User: What surface does this binder cover on its target, a GrpB family protein?

Target: MGKHLVAIHHIGSTAVPGLAAKPIIDILLEVITHDSSDITSALCASGYQARGENGMSGRRYYTKGLQGRRTHHVHAFIQGSPDIIRHLAFRDYLRKYPDIRDSYAAVKYAAQRDCRGESNVYCELKNAFVQTHQQRALALYPF

Starting design, a 63-residue minibinder: MSEKSRKIRLRIIKITIAATEYTFKFEAEELEKFYKAGEISKEEFENLLNAAKRYRDEINKLQ

Predicted starting complex, target first:
Amino acid sequence: MGKHLVAIHHIGSTAVPGLAAKPIIDILLEVITHDSSDITSALCASGYQARGENGMSGRRYYTKGLQGRRTHHVHAFIQGSPDIIRHLAFRDYLRKYPDIRDSYAAVKYAAQRDCRGESNVYCELKNAFVQTHQQRALALYPF
Amino acid sequence: MSEKSRKIRLRIIKITIAATEYTFKFEAEELEKFYKAGEISKEEFENLLNAAKRYRDEINKLQ
Repeated sequence: MGKHLVAIHHIGSTAVPGLAAKPIIDILLEVITHDSSDITSALCASGYQARGENGMSGRRYYTKGLQGRRTHHVHAFIQGSPDIIRHLAFRDYLRKYPDIRDSYAAVKYAAQRDCRGESNVYCELKNAFVQTHQQRALALYPF
Repeated sequence: MSEKSRKIRLRIIKITIAATEYTFKFEAEELEKFYKAGEISKEEFENLLNAAKRYRDEINKLQ
């Protein structure tokens, strides 16, 4: 029987030096199945709360916090999911191209300023930038 | 907790501590750049660095 946790990665804005980011650490788990009691028990013992898909089909999402605010997010995806490659490629792309990283920071700042605290509006305001550069990242970083 | 679950938890602990230290290292480097450029005083640099260290320590205690 194979290993249920294939890989674990630091992702998101905190994994990119110089990107203006909230102080929430995003961790990606590459799993064989979402039904591993060993993985779920390890996350529970580490203080995570399970959130299901939380708006992204095929993800298992977990959150952890301190004093009423989120400190960590865990995103679990089944091995072979294109979402794994997309997250890793985008991280590595922003690490390599500081001018594009700084442009993304500016887009995120403008989106935060203009979203009026609504996270769906925030995501919509940065979507064109994210889609363009994720496609380029996937072309540059084959997984 | 099973042996497999304990090993998985350890992997999660290691990467989350590493992620916290990586983020702190970059933040400290940026603060030092501002100080060396004369954009913040020595006192402000020390205060901000100490606040960042306290936050790092609090986050690592959650692991």

Model: It covers a stretch running from the target helix bearing D38 and A42, across strand residues such as I8, I27 and H72, to loop residues P17, G18 and P23. The binder's first helix supplies most of the contacts, while its second meets target P23, K64, L66 and T71. All structures and binding effects here are computed predictions, not measurements.

User: With the starting design as the baseline, does the R9F variant retain less affinity?

Model: Yes, it is predicted to retain far less. Binder R9, in the first helix, lies against target A42 and A45 and hydrogen-bonds to the A45 backbone. Phenylalanine touches both alanines and target S46 but cannot make that bond, which may explain the drop. Binder I12 also loses contact with target I8.

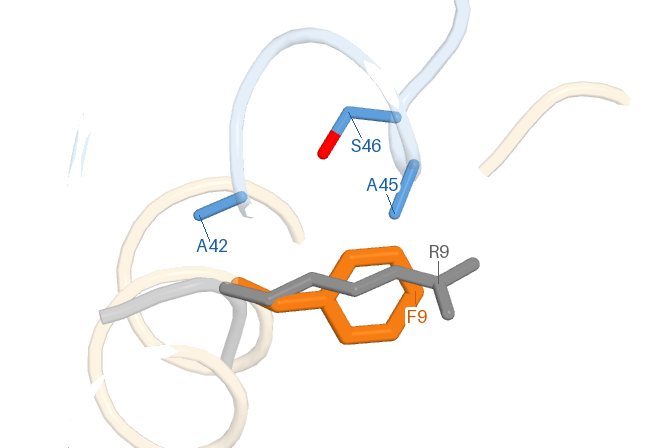
R9F is shown with the old side chain in gray, the new one in orange and target A42, A45 and S46 in blue. Only one of the repeated predictions is pictured each time, with dashes for its possible hydrogen bonds; the text goes by what most predictions agree on, which may be fewer bonds.

User: Compare the R9M variant with the baseline: which binds more tightly?

Model: The baseline does, by a wide predicted margin. Methionine is long and flexible but lacks arginine's charged, hydrogen-bonding tip. The variant has no reliable placement on the target, so its contacts are unknown, but both replacements suggest that the tip matters.

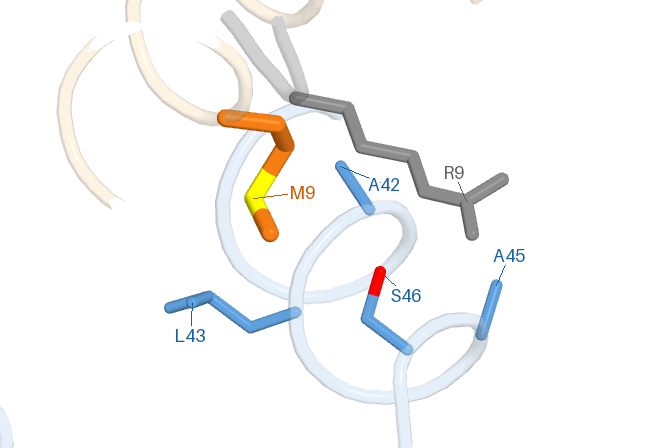
R9M is shown with target A42, L43, A45 and S46.

User: Does M1H hurt binding?

Model: Yes, it is predicted to hurt badly. Binder M1, in the loop that opens the chain, only grazes target S41 and A45, and the histidine variant cannot be placed with confidence. Such light contact does not explain so large a loss.

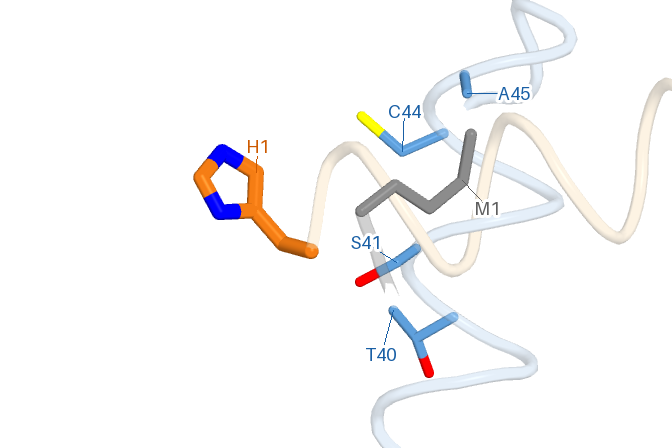
M1H, laid onto the baseline's pose, is shown with target S41 and A45.

User: Where does F26V fall: stronger binder, weaker binder or no change?

Model: Weaker binder, by prediction. Binder F26, in the first helix, rests against target loop residues P17 and G18, whereas valine reaches only P17. Its short, branched side chain may fit this edge less well, and valine is also less comfortable in a helix.

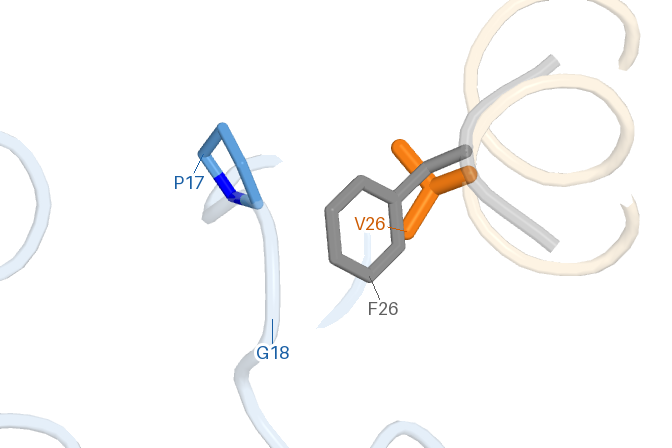
F26V is shown with target P17 and G18.

User: Is the S5R variant a weaker or stronger partner for the target?

Model: Weaker, the prediction suggests. Binder S5, early in the first helix, hydrogen-bonds to the backbone of target D38 and A42. Arginine trades those bonds for one to target S37, contact with S41 and a salt bridge with D38. Among other shifts, binder K4 gains a salt bridge to D38 and binder S2 loses its hydrogen bond there. The new charge pairs apparently cannot replace serine's close fit.

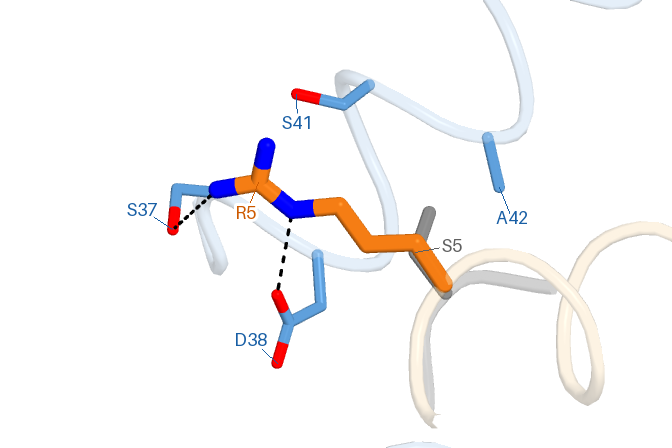
S5R is shown with target S37, D38, S41 and A42.

User: Does the Y22K variant retain less affinity than the baseline?

Model: Yes, its computed affinity is much lower. Binder Y22, in the first helix, leans on target A15 and P17, while the lysine variant finds no dependable pose. A flexible, charged side chain is probably a poor substitute for a broad ring on this nonpolar patch.

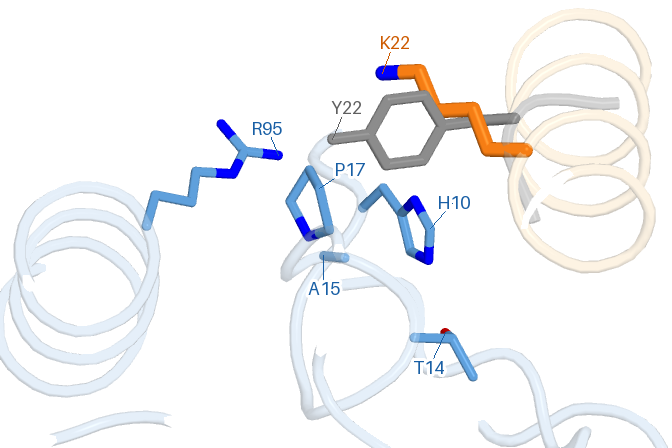
Y22K is shown with target H10, A15 and P17.

User: Which binds more tightly, the I12Y variant or the baseline?

Model: The baseline is expected to bind far more tightly. Binder I12, in the first helix, nestles against the hydrophobic target residues I8 and L43. Tyrosine may be too bulky or too polar for that space, though the variant's placement is too uncertain to tell.

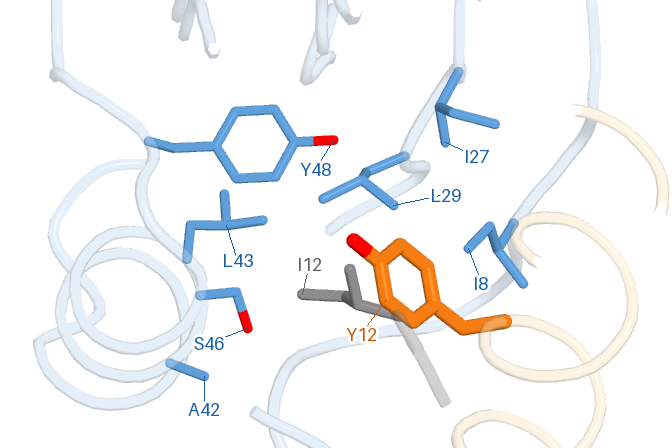
I12Y is shown with target I8, I27, L29 and L43.

User: Does R11Q hurt binding?

Model: No, predicted binding is essentially unchanged, and the baseline stays. Binder R11, in the first helix, touches target L5 and hydrogen-bonds to its backbone. Glutamine only brushes target L5 and I8, so this particular hydrogen bond seems dispensable.

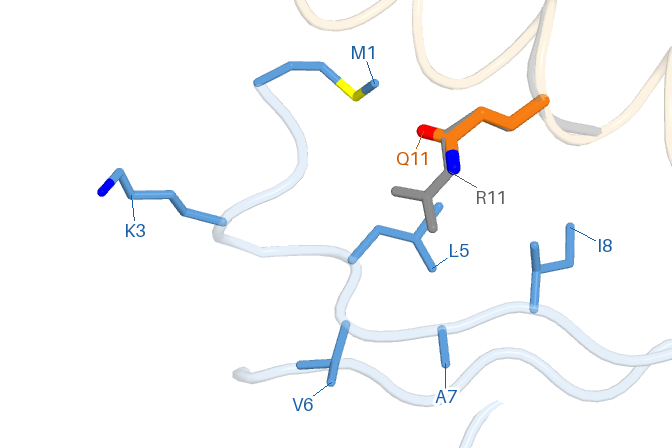
R11Q is shown with target L5 and I8.

User: Sort T16Y into a bin: stronger binder, weaker binder or no change.

Model: A much weaker binder, as modelled. Binder T16 faces target strand residues I27 and H72 from the first helix. No trustworthy pose emerges with tyrosine, plausibly because a large ring lacks room where the helix lies against the strands.

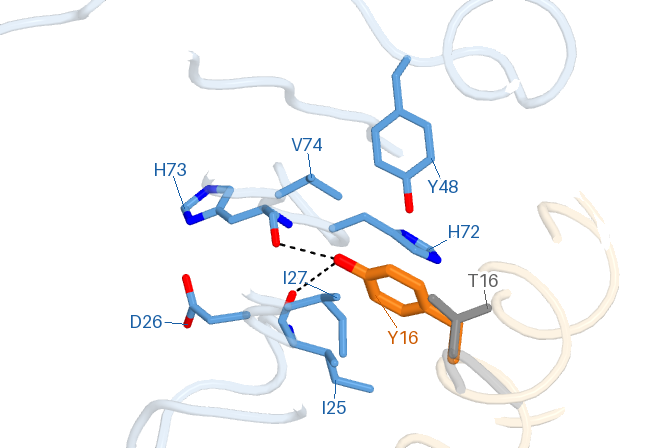
T16Y is shown with target I25, I27 and H72.

User: Does I59Q make a weaker or stronger partner?

Model: Far weaker, according to the prediction. Binder I59, in the second helix, sits against target T71. The glutamine variant's position is unresolved, but a polar amide presumably gives up useful nonpolar contact there.

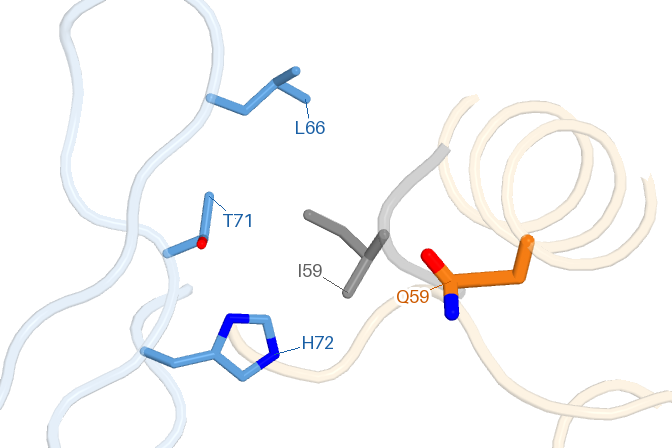
I59Q, laid onto the baseline's pose, is shown with target L66, T71 and H72.

User: Does the F26N variant retain less affinity than the baseline?

Model: No, it is predicted to hold more, and F26N joins the baseline. Asparagine keeps the contact with target P17, while binder E30 takes over target G18. Binder R9 gains a hydrogen bond to target S46, and binder E58 a salt bridge with target R69. Meanwhile binder I12, I15 and A19 lose contact with target I8, I27 and I25, respectively. Since valine also keeps P17 yet fares worse, the benefit may come from this wider resettling.

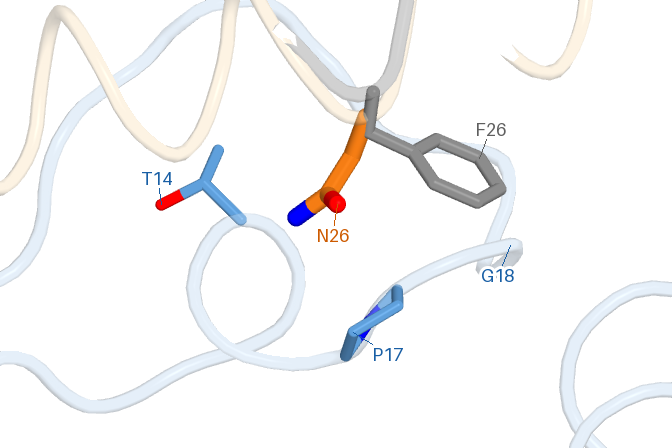
F26N is shown with target T14, P17 and G18.

User: Compare the I59V variant with this new baseline: which binds more tightly?

Model: The baseline, and the computed gap is large. Binder I59 now touches both target T71 and H72. Valine, one carbon smaller, reaches only T71, although binder T16 picks up H72. Being hydrophobic is apparently not enough here without sufficient reach.

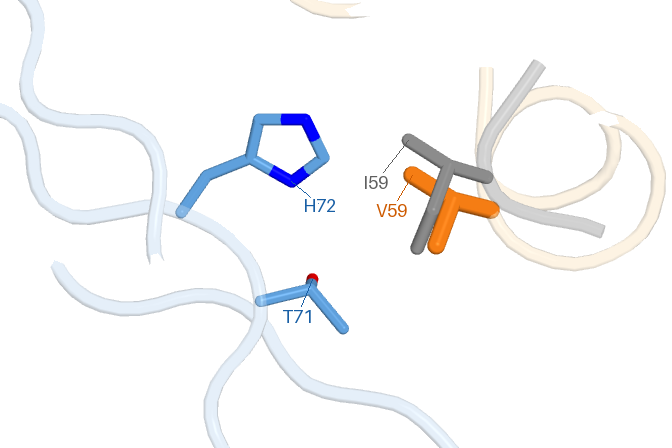
I59V is shown with target T71 and H72.

User: Does S5L hurt binding in this round?

Model: Yes, predicted binding falls sharply. Leucine lies against target D38 and S41, but its side chain cannot make serine's hydrogen bonds to the target backbone. As with arginine, binder S2 loses its bond to target D38 while binder K4 gains a salt bridge. Both rounds point toward a small polar residue here.

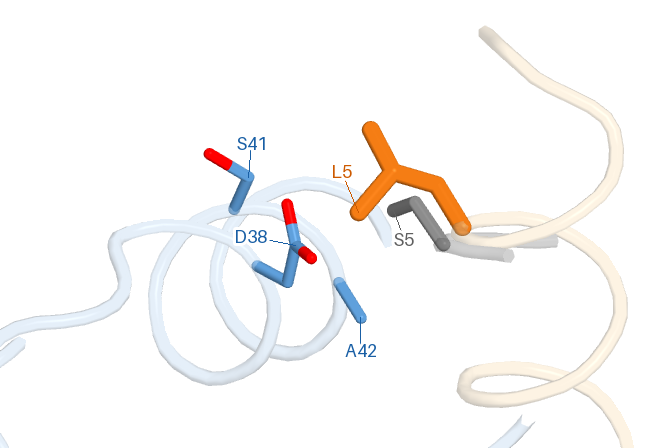
S5L is shown with target D38, S41 and A42.

User: How would you class N26G: stronger, weaker or unchanged?

Model: Much weaker, by prediction. Binder N26 touches target P17, and the glycine variant has no convincing bound arrangement. Removing the side chain probably sacrifices that contact and may also loosen the helix.

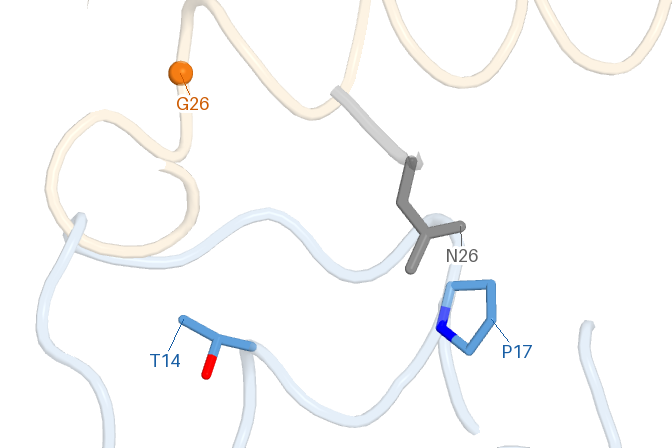
N26G, laid onto the baseline's pose, is shown with target T14 and P17.

User: Is the Y55I variant a weaker or stronger partner?

Model: Far weaker, as computed. Binder Y55, in the second helix, lies against target P23 and R69 and hydrogen-bonds to the P23 backbone. The variant cannot be reliably positioned, but isoleucine is shorter and wholly nonpolar, so it may fail to span the gap.

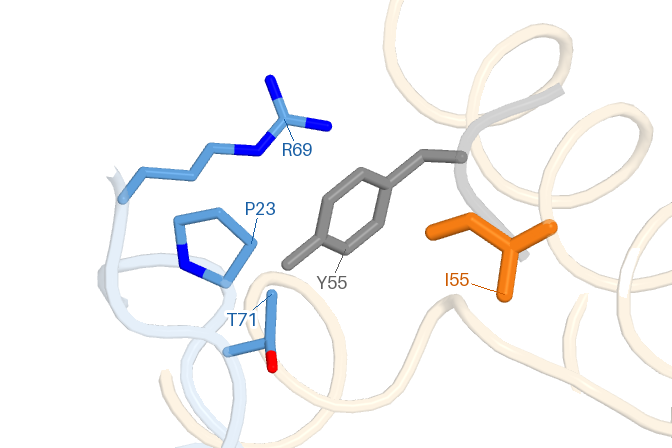
Y55I, laid onto the baseline's pose, is shown with target P23, R69 and T71.

User: Does the I59L variant retain less affinity than the baseline?

Model: No, it is expected to hold more, so I59L is carried forward alongside F26N. Leucine touches target T71 and H72 just as isoleucine does, so the contacts alone do not explain the gain. It has the same size and nonpolar character, and its different branching may suit the surface or the helix better.

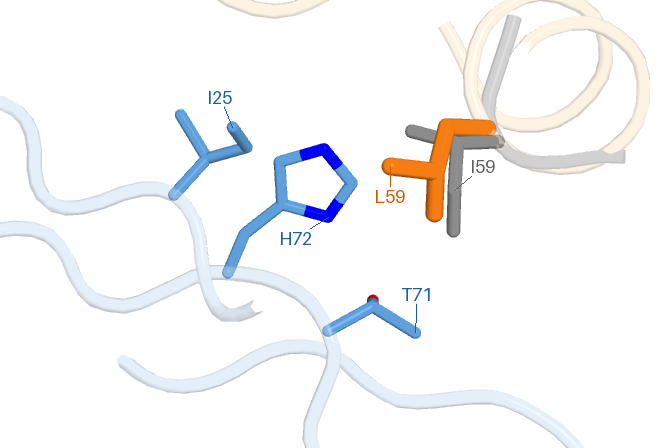
I59L is shown with target I25, T71 and H72.

User: Between the Y55R variant and that baseline, which binds more tightly?

Model: The Y55R variant, by prediction, and it becomes the baseline. Arginine keeps tyrosine's contact with target P23 but drops the backbone hydrogen bond, and no new contact accounts for the improvement. Given the isoleucine round, a long side chain with a polar end may be what suits this spot.

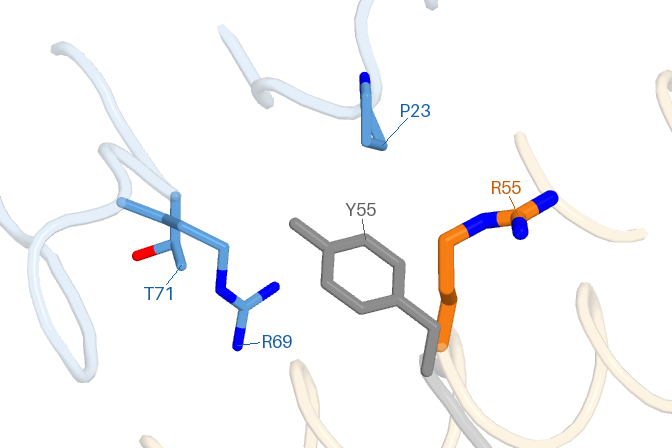
Y55R is shown with target P23, R69 and T71.

User: Does Q63N hurt binding?

Model: No, modelled binding is about the same, and the baseline keeps Q63. This last residue of the binder hydrogen-bonds to target H72, whereas the shorter asparagine merely skims target K64. A bond from a potentially mobile chain end seems to add little.

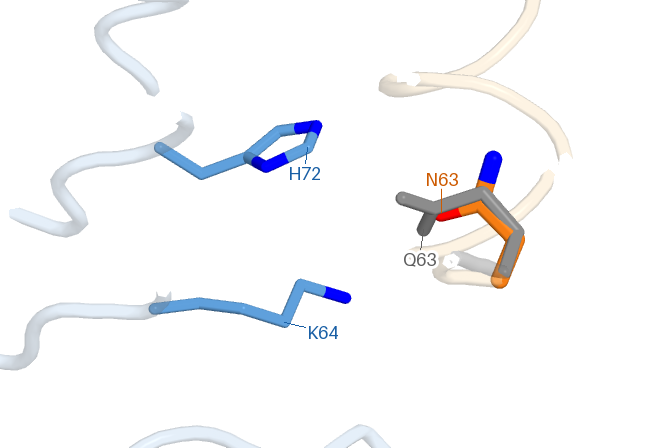
Q63N is shown with target K64 and H72.

User: Which bin does Y22V belong in: stronger, weaker or no change?

Model: Weaker, the prediction says, so Y22 stays. Valine touches target H10 in place of A15 and P17. Binder I15 gains contact with target H9, H10 and I27, but binder I12 and R55 lose target L29 and P23, respectively, and binder T23 loses its hydrogen bond to the target T14 backbone. Together with the lysine round, this suggests that the ring helps seat the helix.

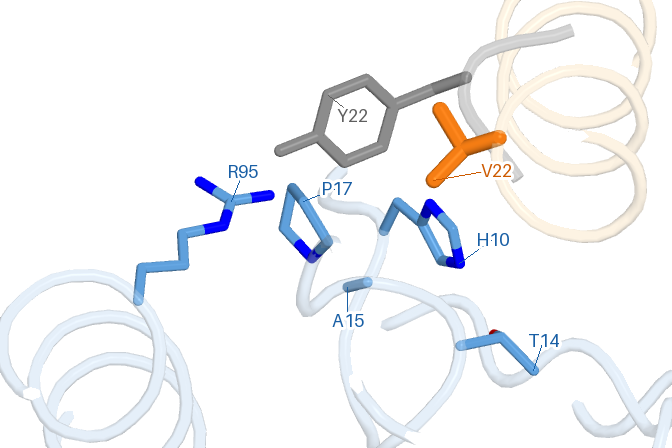
Y22V is shown with target H10, T14, A15 and P17.

User: Which design comes out best overall?

Model: The one carrying F26N, Y55R and I59L. It is predicted to bind far better than the starting design, and its interface is modelled with confidence.

Its sequence: MSEKSRKIRLRIIKITIAATEYTFKNEAEELEKFYKAGEISKEEFENLLNAAKRRRDELNKLQ

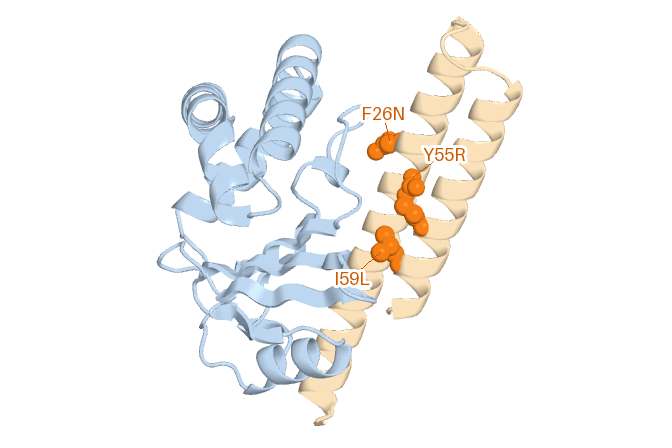
The whole final complex is shown with the target in pale blue, the binder in pale orange and the side chains from F26N, Y55R and I59L as orange spheres.

User: What does this target want from a binder?

Model: Against the target helix, the predictions favor hydrogen-bonding side chains: a small serine at binder position 5 for the backbone of target D38 and A42, and arginine at 9 beside target A45 and S46. Binder I8, I12, I15 and A19 form a nonpolar face, though among them only position 12 is varied, with isoleucine preferred to tyrosine. Near target P17, they favor tyrosine at binder position 22 and asparagine at 26. On the second helix, they favor arginine at 55 against target P23 and leucine at 59 against target T71.

They argue against large replacements at binder positions 5, 12 and 16, nonpolar ones at 9, loss of the ring at 22, valine or glycine at 26, isoleucine at 55, and smaller or polar side chains at 59. Histidine at position 1 is also disfavored, for no clear reason. Positions 11 and 63 look more forgiving, each accepting a shorter polar side chain with little change in predicted binding.